# Changes to an antibody Fv against a HIT-like protein

The target was a HIT-like protein from Gammaproteobacteria: MSQDCLFCKISNGDIPSEMIYQDDEVFVIKDLYPKADVHLLVIPRLHIASLEQLETAHDALLGRILRRLPELAREQGLEEGFRTIINTGKGSGQEIFHLHIHLMGGKRMPGFA

The starting Fv, with heavy (HC) and light (LC) chains each numbered sequentially, was: VH: QVQLQESGPGLVKPSETLSLTCTVSGFSVSTNVLHWVRQAPGKGLEWLGVIIFEEMIHYNTPFTSRLTISVDTSKNQFSLKLSSVTAADTAVYYCARFGSELGNHWGQGTLVTVSS VL: EIVLTQSPDFQSVTPKEKVTITCRASQSVYTFLHWYQQKPDQSPKLLIKHASQSVSGIPSRFSGSGSGTDFTLTINSLEAEDAATYYCQQQNIFPITFGQGTKLEIK

Modelled complex:
Amino acid sequence: MSQDCLFCKISNGDIPSEMIYQDDEVFVIKDLYPKADVHLLVIPRLHIASLEQLETAHDALLGRILRRLPELAREQGLEEGFRTIINTGKGSGQEIFHLHIHLMGGKRMPGFA
Amino acid sequence: QVQLQESGPGLVKPSETLSLTCTVSGFSVSTNVLHWVRQAPGKGLEWLGVIIFEEMIHYNTPFTSRLTISVDTSKNQFSLKLSSVTAADTAVYYCARFGSELGNHWGQGTLVTVSS
Amino acid sequence: EIVLTQSPDFQSVTPKEKVTITCRASQSVYTFLHWYQQKPDQSPKLLIKHASQSVSGIPSRFSGSGSGTDFTLTINSLEAEDAATYYCQQQNIFPITFGQGTKLEIK
């Protein structure tokens, strides 16, 4: 648990946030600057800085999180599909070094440029 | 050791701008969650707003048109400006860090009186 | 906006007695509710975090309970130094709000 981590502070309630979903392993919030009609952040409570810091012990957690994504998308009305993005590293646009999955969909999806 | 200290004028004229600065030591304003809270004489605590990691700001609803919170990372300070003040803005003003893992730290408070 | 209503507003108490203060939220705050003590001319001091979790340096006579909308602060054996005003505070959602306060005085 990192004391300088924005998502850890949201996870522990130090920063108020409307949770779209939460349980003991994961929480889901809206992106502050949405790039699509639906733009959620799916965030494990465990502090893992990025995909590069994954270890074997994280496999079951990640599997459970990934299997939840279609249900979250359906609950958001994304029946015709959704996009998931994990930015890894500063060069790819990761600004908060706590693993998070962008879940996006709707009519205003950005291009793959 | 963690410390927060409010500073600024103790007397402000009606319709002018109340301006306060919180000087912080023991941690960086740029990676923390920092609040302003006030308390009118004999009254309860009223949350004014927060700046989160120098970037995200939330204001309490009655203050959204009058309140500005900002940070100066080079001086390790964050500030409050409240425009168009009236006697109702007379209060003790506190800066604070609310952190369950880091403890909960408040400045000593500074009384600001709005009077002509 | 979540309104926190404390009860009682004021209580005069004999030392060694058990004191309870309640805080009711207008909607669920889960366990993101904290209790503060404020003595005259002093800054608020955190007593209980996350409804029921202890805080380092706070006497064990202070405890908290509850979740959702109904919360209680308990002082099991009141000391004279506990004369103060007590506030609950939620940070489940913005804006952050405080209860109106409960003032305890010693008889």

Every structure and outcome described here came from prediction rather than measurement.

Step 1. LC asparagine 92, in CDR-L3, was changed to tyrosine. The asparagine had only grazed target Pro16 and Ser17. Predicted affinity after the change improved, and the variant became the parent for the next step. LC Tyr92 made a backbone-to-backbone hydrogen bond with target Ser17, lay against target Glu18 and Met19, and hydrogen-bonded to the Met19 backbone. The long ring and its hydroxyl probably reached a stretch of loop that asparagine could not.

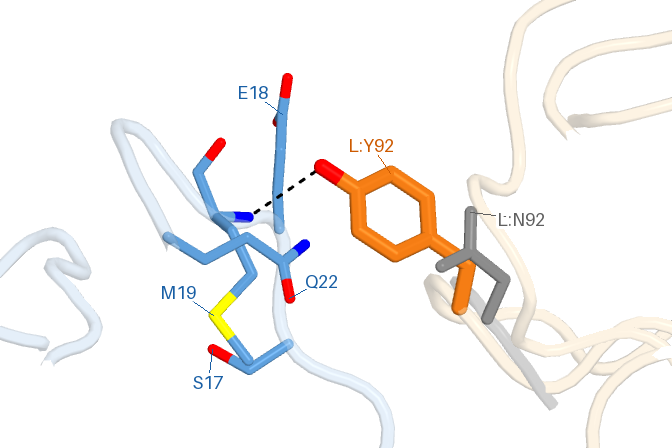
LC asparagine 92 to tyrosine, with the old side chain in gray, the new one in orange, and target Ser17, Glu18, Met19 and Gln22 in blue. Here and below, any dashes link polar atoms that lie close in one sampled model; the text goes by what most predictions agree on, which may be fewer bonds.

Step 2. HC phenylalanine 98, a CDR-H3 residue in faint contact with target Asp14, was changed to serine. In this variant, the modelled bond with the target was far weaker than in the parent, which was kept. The complex could not be placed reliably, so no new contacts could be read. A small polar residue may have removed hydrophobic bulk that supported the CDR.

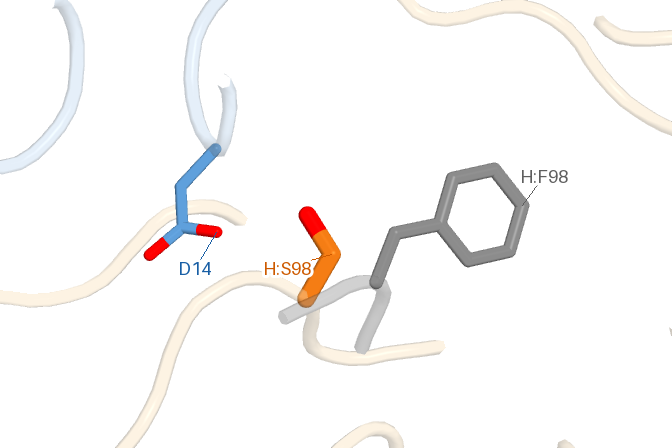
HC phenylalanine 98 to serine, with target Asp14.

Step 3. LC tyrosine 92, which engaged target Ser17, Glu18 and Met19, was changed to glycine. The predicted effect was a looser hold, and the parent stayed. Glycine kept the backbone bond to target Ser17 but lost the other contacts, while LC Gln91 and Ile93 came away from target Pro16 and Glu18, respectively. LC Tyr30 gained a hydrogen bond to the target Met19 backbone, perhaps making up for part of the missing side chain.

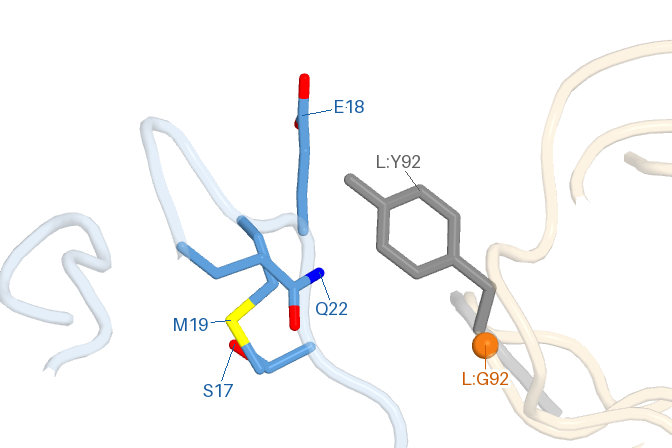
LC tyrosine 92 to glycine, with target Ser17, Glu18, Met19 and Gln22.

Step 4. HC serine 100, in CDR-H3, was changed to lysine. The serine had hydrogen-bonded to target Asp14 through both backbone and side chain. Computed affinity was essentially unchanged, and the parent was retained. Lysine kept only the backbone bond. HC Glu101 and Leu102 added backbone bonds to target Asp14, Leu102 shifted its packing there from target Gln3, and LC His50 lost its bond to target Asn12. The gains and losses seemed to cancel.

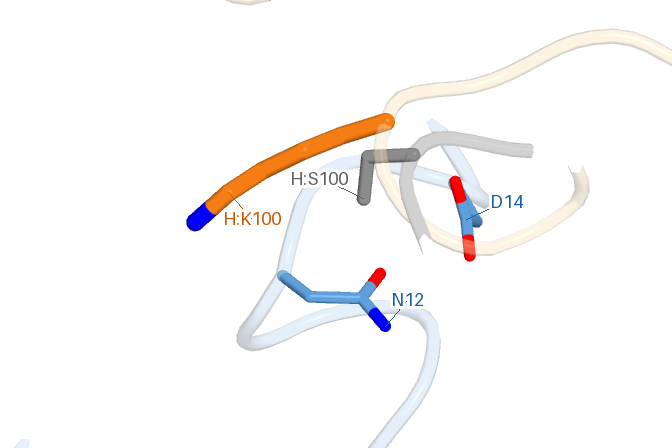
HC serine 100 to lysine, with target Asn12 and Asp14.

Step 5. HC glutamate 101 to aspartate was paired with LC tyrosine 92 to phenylalanine. The glutamate, in CDR-H3, had brushed target Asn12, and the tyrosine had held target Ser17 through Met19. In this variant, predicted binding was weaker than in the parent, so neither change was kept. Aspartate made the same faint contact, while phenylalanine preserved everything except the hydrogen bond to the target Met19 backbone. The missing hydroxyl was the likelier cause, though the changes were not tested separately.

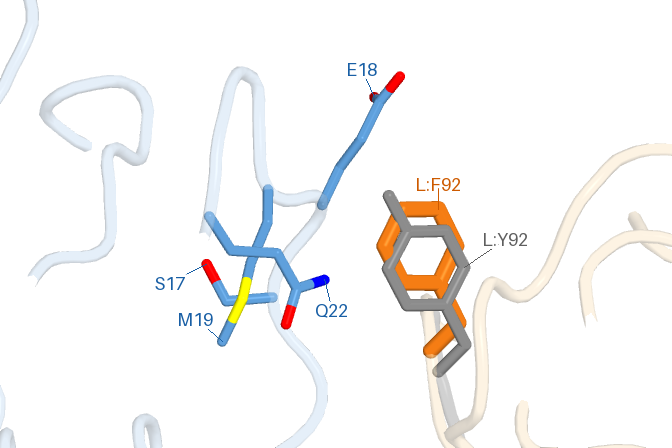
LC tyrosine 92 to phenylalanine, with target Ser17, Glu18, Met19 and Gln22.

Step 6. HC valine 33, a CDR-H1 residue resting on target Ile15, was changed to histidine. The modelled hold became looser, and valine stayed. Histidine touched target Lys9, Asp14 and Ile15, and both it and HC Asn32 hydrogen-bonded to that lysine. However, HC Arg97 now lay near the lysine too. Repulsion between these positive charges, or the cost of burying a polar ring, may have outweighed the added contacts.

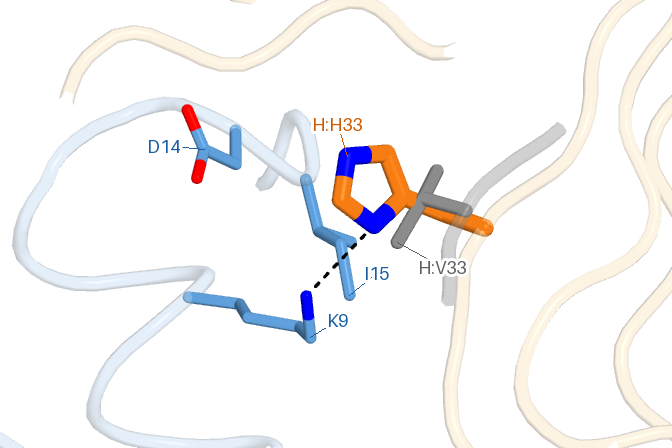
HC valine 33 to histidine, with target Lys9, Asp14 and Ile15.

Step 7. HC serine 100 to threonine was combined with LC phenylalanine 32 to leucine, in CDR-L1. The serine had bonded to target Asp14, and the ring had covered target Gly13. Predicted affinity after the pair was about the same, and the parent stood. Threonine, which also carries a hydroxyl, kept both hydrogen bonds, whereas leucine only skimmed target Asn12 and Gly13. Both changes appeared tolerable, although opposing effects could not be excluded.

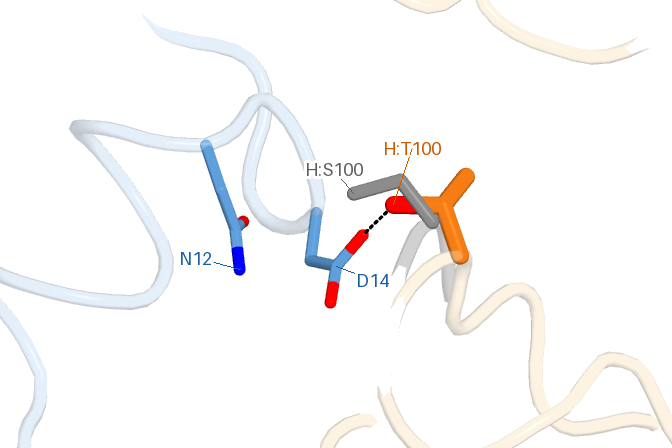
HC serine 100 to threonine, with target Asn12 and Asp14.

Step 8. HC threonine 31, in CDR-H1 and just within reach of target Asp4 and Lys9, was changed to leucine. The variant's computed bond with the target was about as strong as the parent's, and it was not adopted. Leucine settled against target Asp4, but a hydrophobic side chain probably gained little from a charged partner.

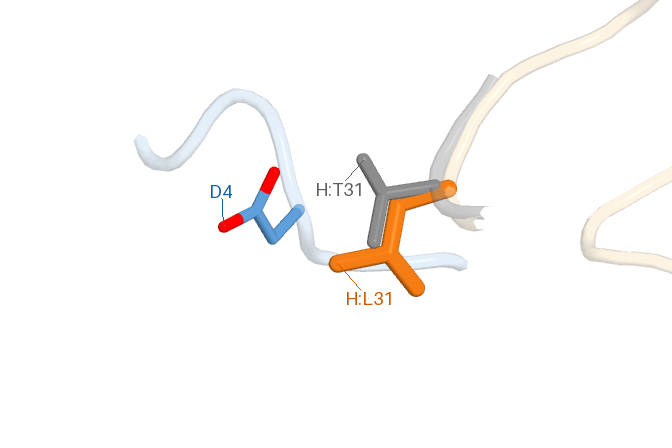
HC threonine 31 to leucine, with target Asp4.

Step 9. HC isoleucine 57 to threonine, in CDR-H2, accompanied HC phenylalanine 98 to methionine. The isoleucine had made no lasting target contact, and the phenylalanine had grazed target Asp14. The predicted effect was a tighter hold, and both changes entered the parent. Neither new residue touched the target consistently, and HC Met56 lost its packing against target Leu6. The contacts did not explain the gain, and neither change could be credited alone.

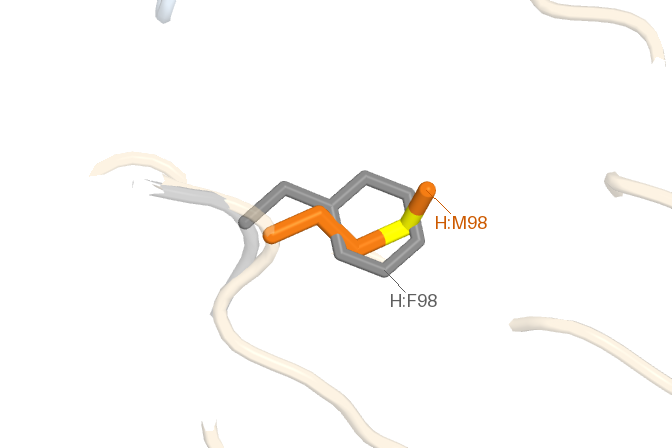
HC phenylalanine 98 to methionine, with no target residue near enough to draw.

Step 10. HC asparagine 32, a CDR-H1 residue in marginal contact with target Lys9, was changed to aspartate. Expected affinity was roughly unchanged, so the parent remained. The aspartate made no stable target contact, suggesting that it was poorly placed for a salt bridge to the lysine.

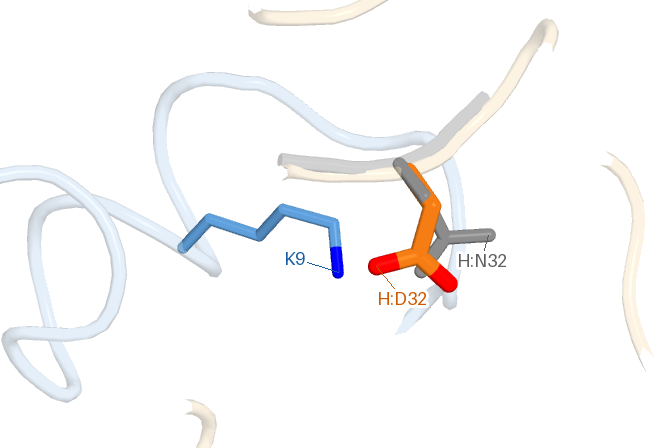
HC asparagine 32 to aspartate, with target Lys9.

Step 11. LC tyrosine 92, still lying along target Ser17, Glu18 and Met19, was changed to leucine. In this variant, modelled binding was far weaker than in the parent, and tyrosine was kept. Leucine retained only the backbone bond to target Ser17, although LC Phe32 gained packing against target Asn12. Hydrophobic bulk apparently could not replace a flat ring tipped with a hydroxyl.

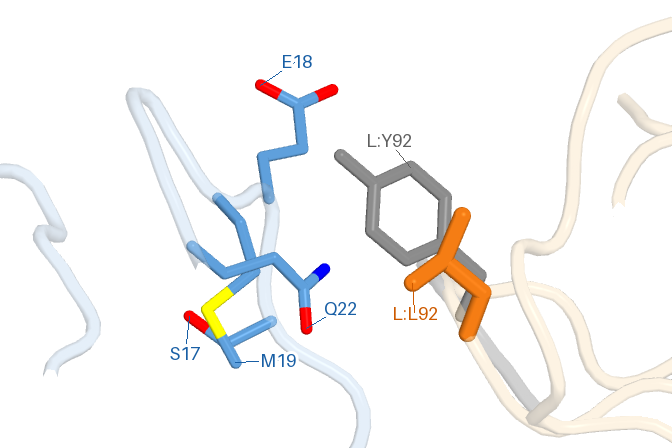
LC tyrosine 92 to leucine, with target Ser17, Glu18, Met19 and Gln22.

Step 12. HC glycine 99, a CDR-H3 residue that scarcely met target Asp14, was changed to serine. The computed hold became tighter, and this variant became the parent. HC Ser99 hydrogen-bonded to target Asp14, probably because its short side chain put a donor beside the carboxylate without crowding the loop.

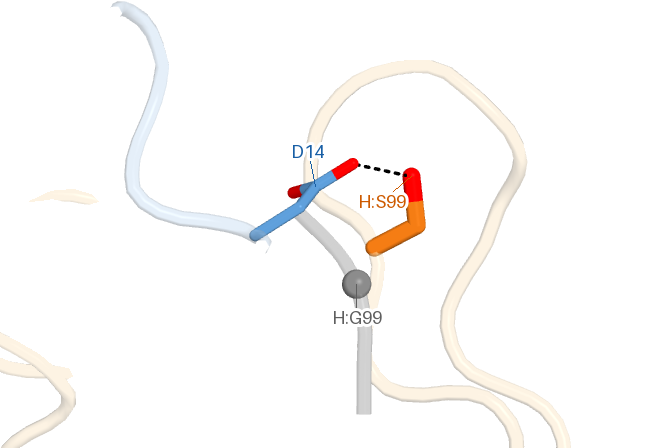
HC glycine 99 to serine, with target Asp14.

Step 13. HC methionine 98 to lysine, HC serine 99 to lysine and LC phenylalanine 94 to valine were made together. The methionine by now brushed target Asp14, the serine bonded to it, and the CDR-L3 phenylalanine rested on target Pro16. Predicted affinity after these changes was greatly reduced, and all were discarded. No dependable model of the complex emerged. Adjacent positive charges, loss of the serine's bond or thinner packing against the proline could each have contributed.

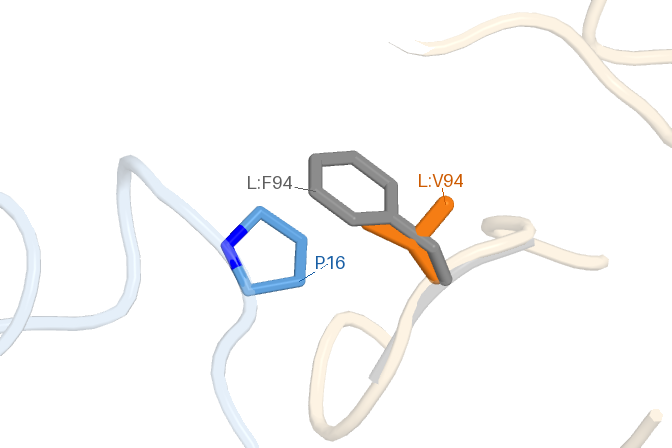
LC phenylalanine 94 to valine, laid onto the parent's pose, with target Pro16.

Step 14. LC tyrosine 92, the partner of target Ser17 through Met19, was changed to valine. The variant's predicted bond with the target was far weaker than the parent's, and it was set aside. Valine kept just the backbone bond to target Ser17, while LC Tyr30 and Gln91 lost their packing against target Gln22 and Pro16, respectively. Like leucine, it seemed too short to do the tyrosine's work, and neither variant gained the substitute bond from LC Tyr30 seen with glycine.

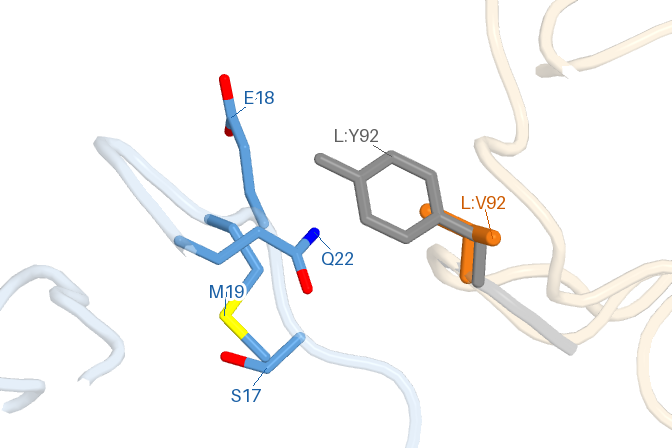
LC tyrosine 92 to valine, with target Ser17, Glu18, Met19 and Gln22.

Step 15. HC glutamate 54 to glycine in CDR-H2 was combined with LC leucine 33 to phenylalanine in CDR-L1 and LC serine 52 to threonine in CDR-L2. None of the old residues had touched the target consistently. The modelled effect was a tighter hold, and all three changes were kept. The new residues also lacked stable target contacts, and LC Gln91 lost its bond to the target Asp14 backbone and its packing against target Pro16. The contacts left the gain unexplained, though the changes may jointly have adjusted loop shape.

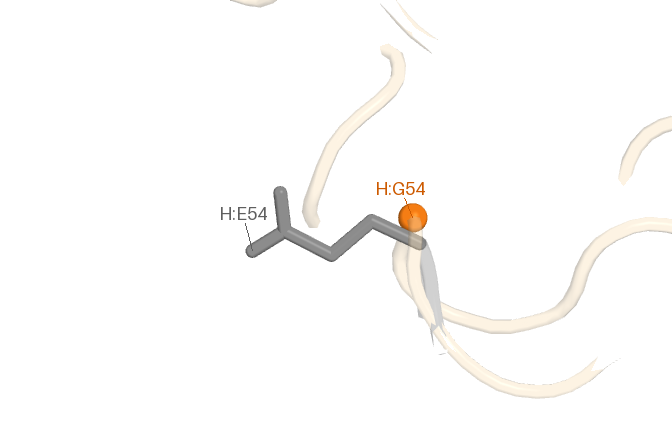
HC glutamate 54 to glycine, with no target residue near enough to draw.

The step 15 variant was the best overall, with a confidently modelled interface and far better predicted binding than the start. It carried HC Gly54, Thr57, Met98 and Ser99, and LC Phe33, Thr52 and Tyr92: VH: QVQLQESGPGLVKPSETLSLTCTVSGFSVSTNVLHWVRQAPGKGLEWLGVIIFGEMTHYNTPFTSRLTISVDTSKNQFSLKLSSVTAADTAVYYCARMSSELGNHWGQGTLVTVSS VL: EIVLTQSPDFQSVTPKEKVTITCRASQSVYTFFHWYQQKPDQSPKLLIKHATQSVSGIPSRFSGSGSGTDFTLTINSLEAEDAATYYCQQQYIFPITFGQGTKLEIK

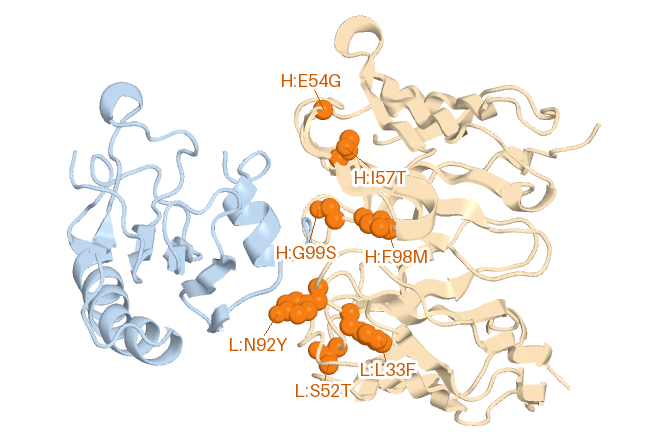
The whole final complex, with the target in pale blue, the binder in pale orange, and side chains that differ from the start as orange spheres.

The predictions favored a binder that followed the target from Asn12 to Met19. Their clearest preference was tyrosine at LC 92, offering a ring for target Glu18 and Met19 and a hydroxyl for the Met19 backbone. They also favored a small hydrogen-bond donor at HC 99, facing target Asp14. HC 100 reached the same residue through its backbone and tolerated other side chains.

Hydrophobic residues supplied much of the remaining modelled interface: HC Val33 and Ile52 on target Ile15, HC Phe53 on target Asp4 through Leu6 and Lys9, and LC Phe94 and Ile96 on target Pro16. Polar LC His50 and Gln91 bonded to the backbone of target Asn12 and Gly13. Most of these positions were never varied.

The predictions argued against replacing LC Tyr92, especially with leucine or valine, and against histidine in place of the compact HC Val33. At HC 98 they favored a large hydrophobic residue over serine, and the variant with lysines at HC 98 and 99 and valine at LC 94 also fared poorly. Added contacts alone did not ensure better predicted binding.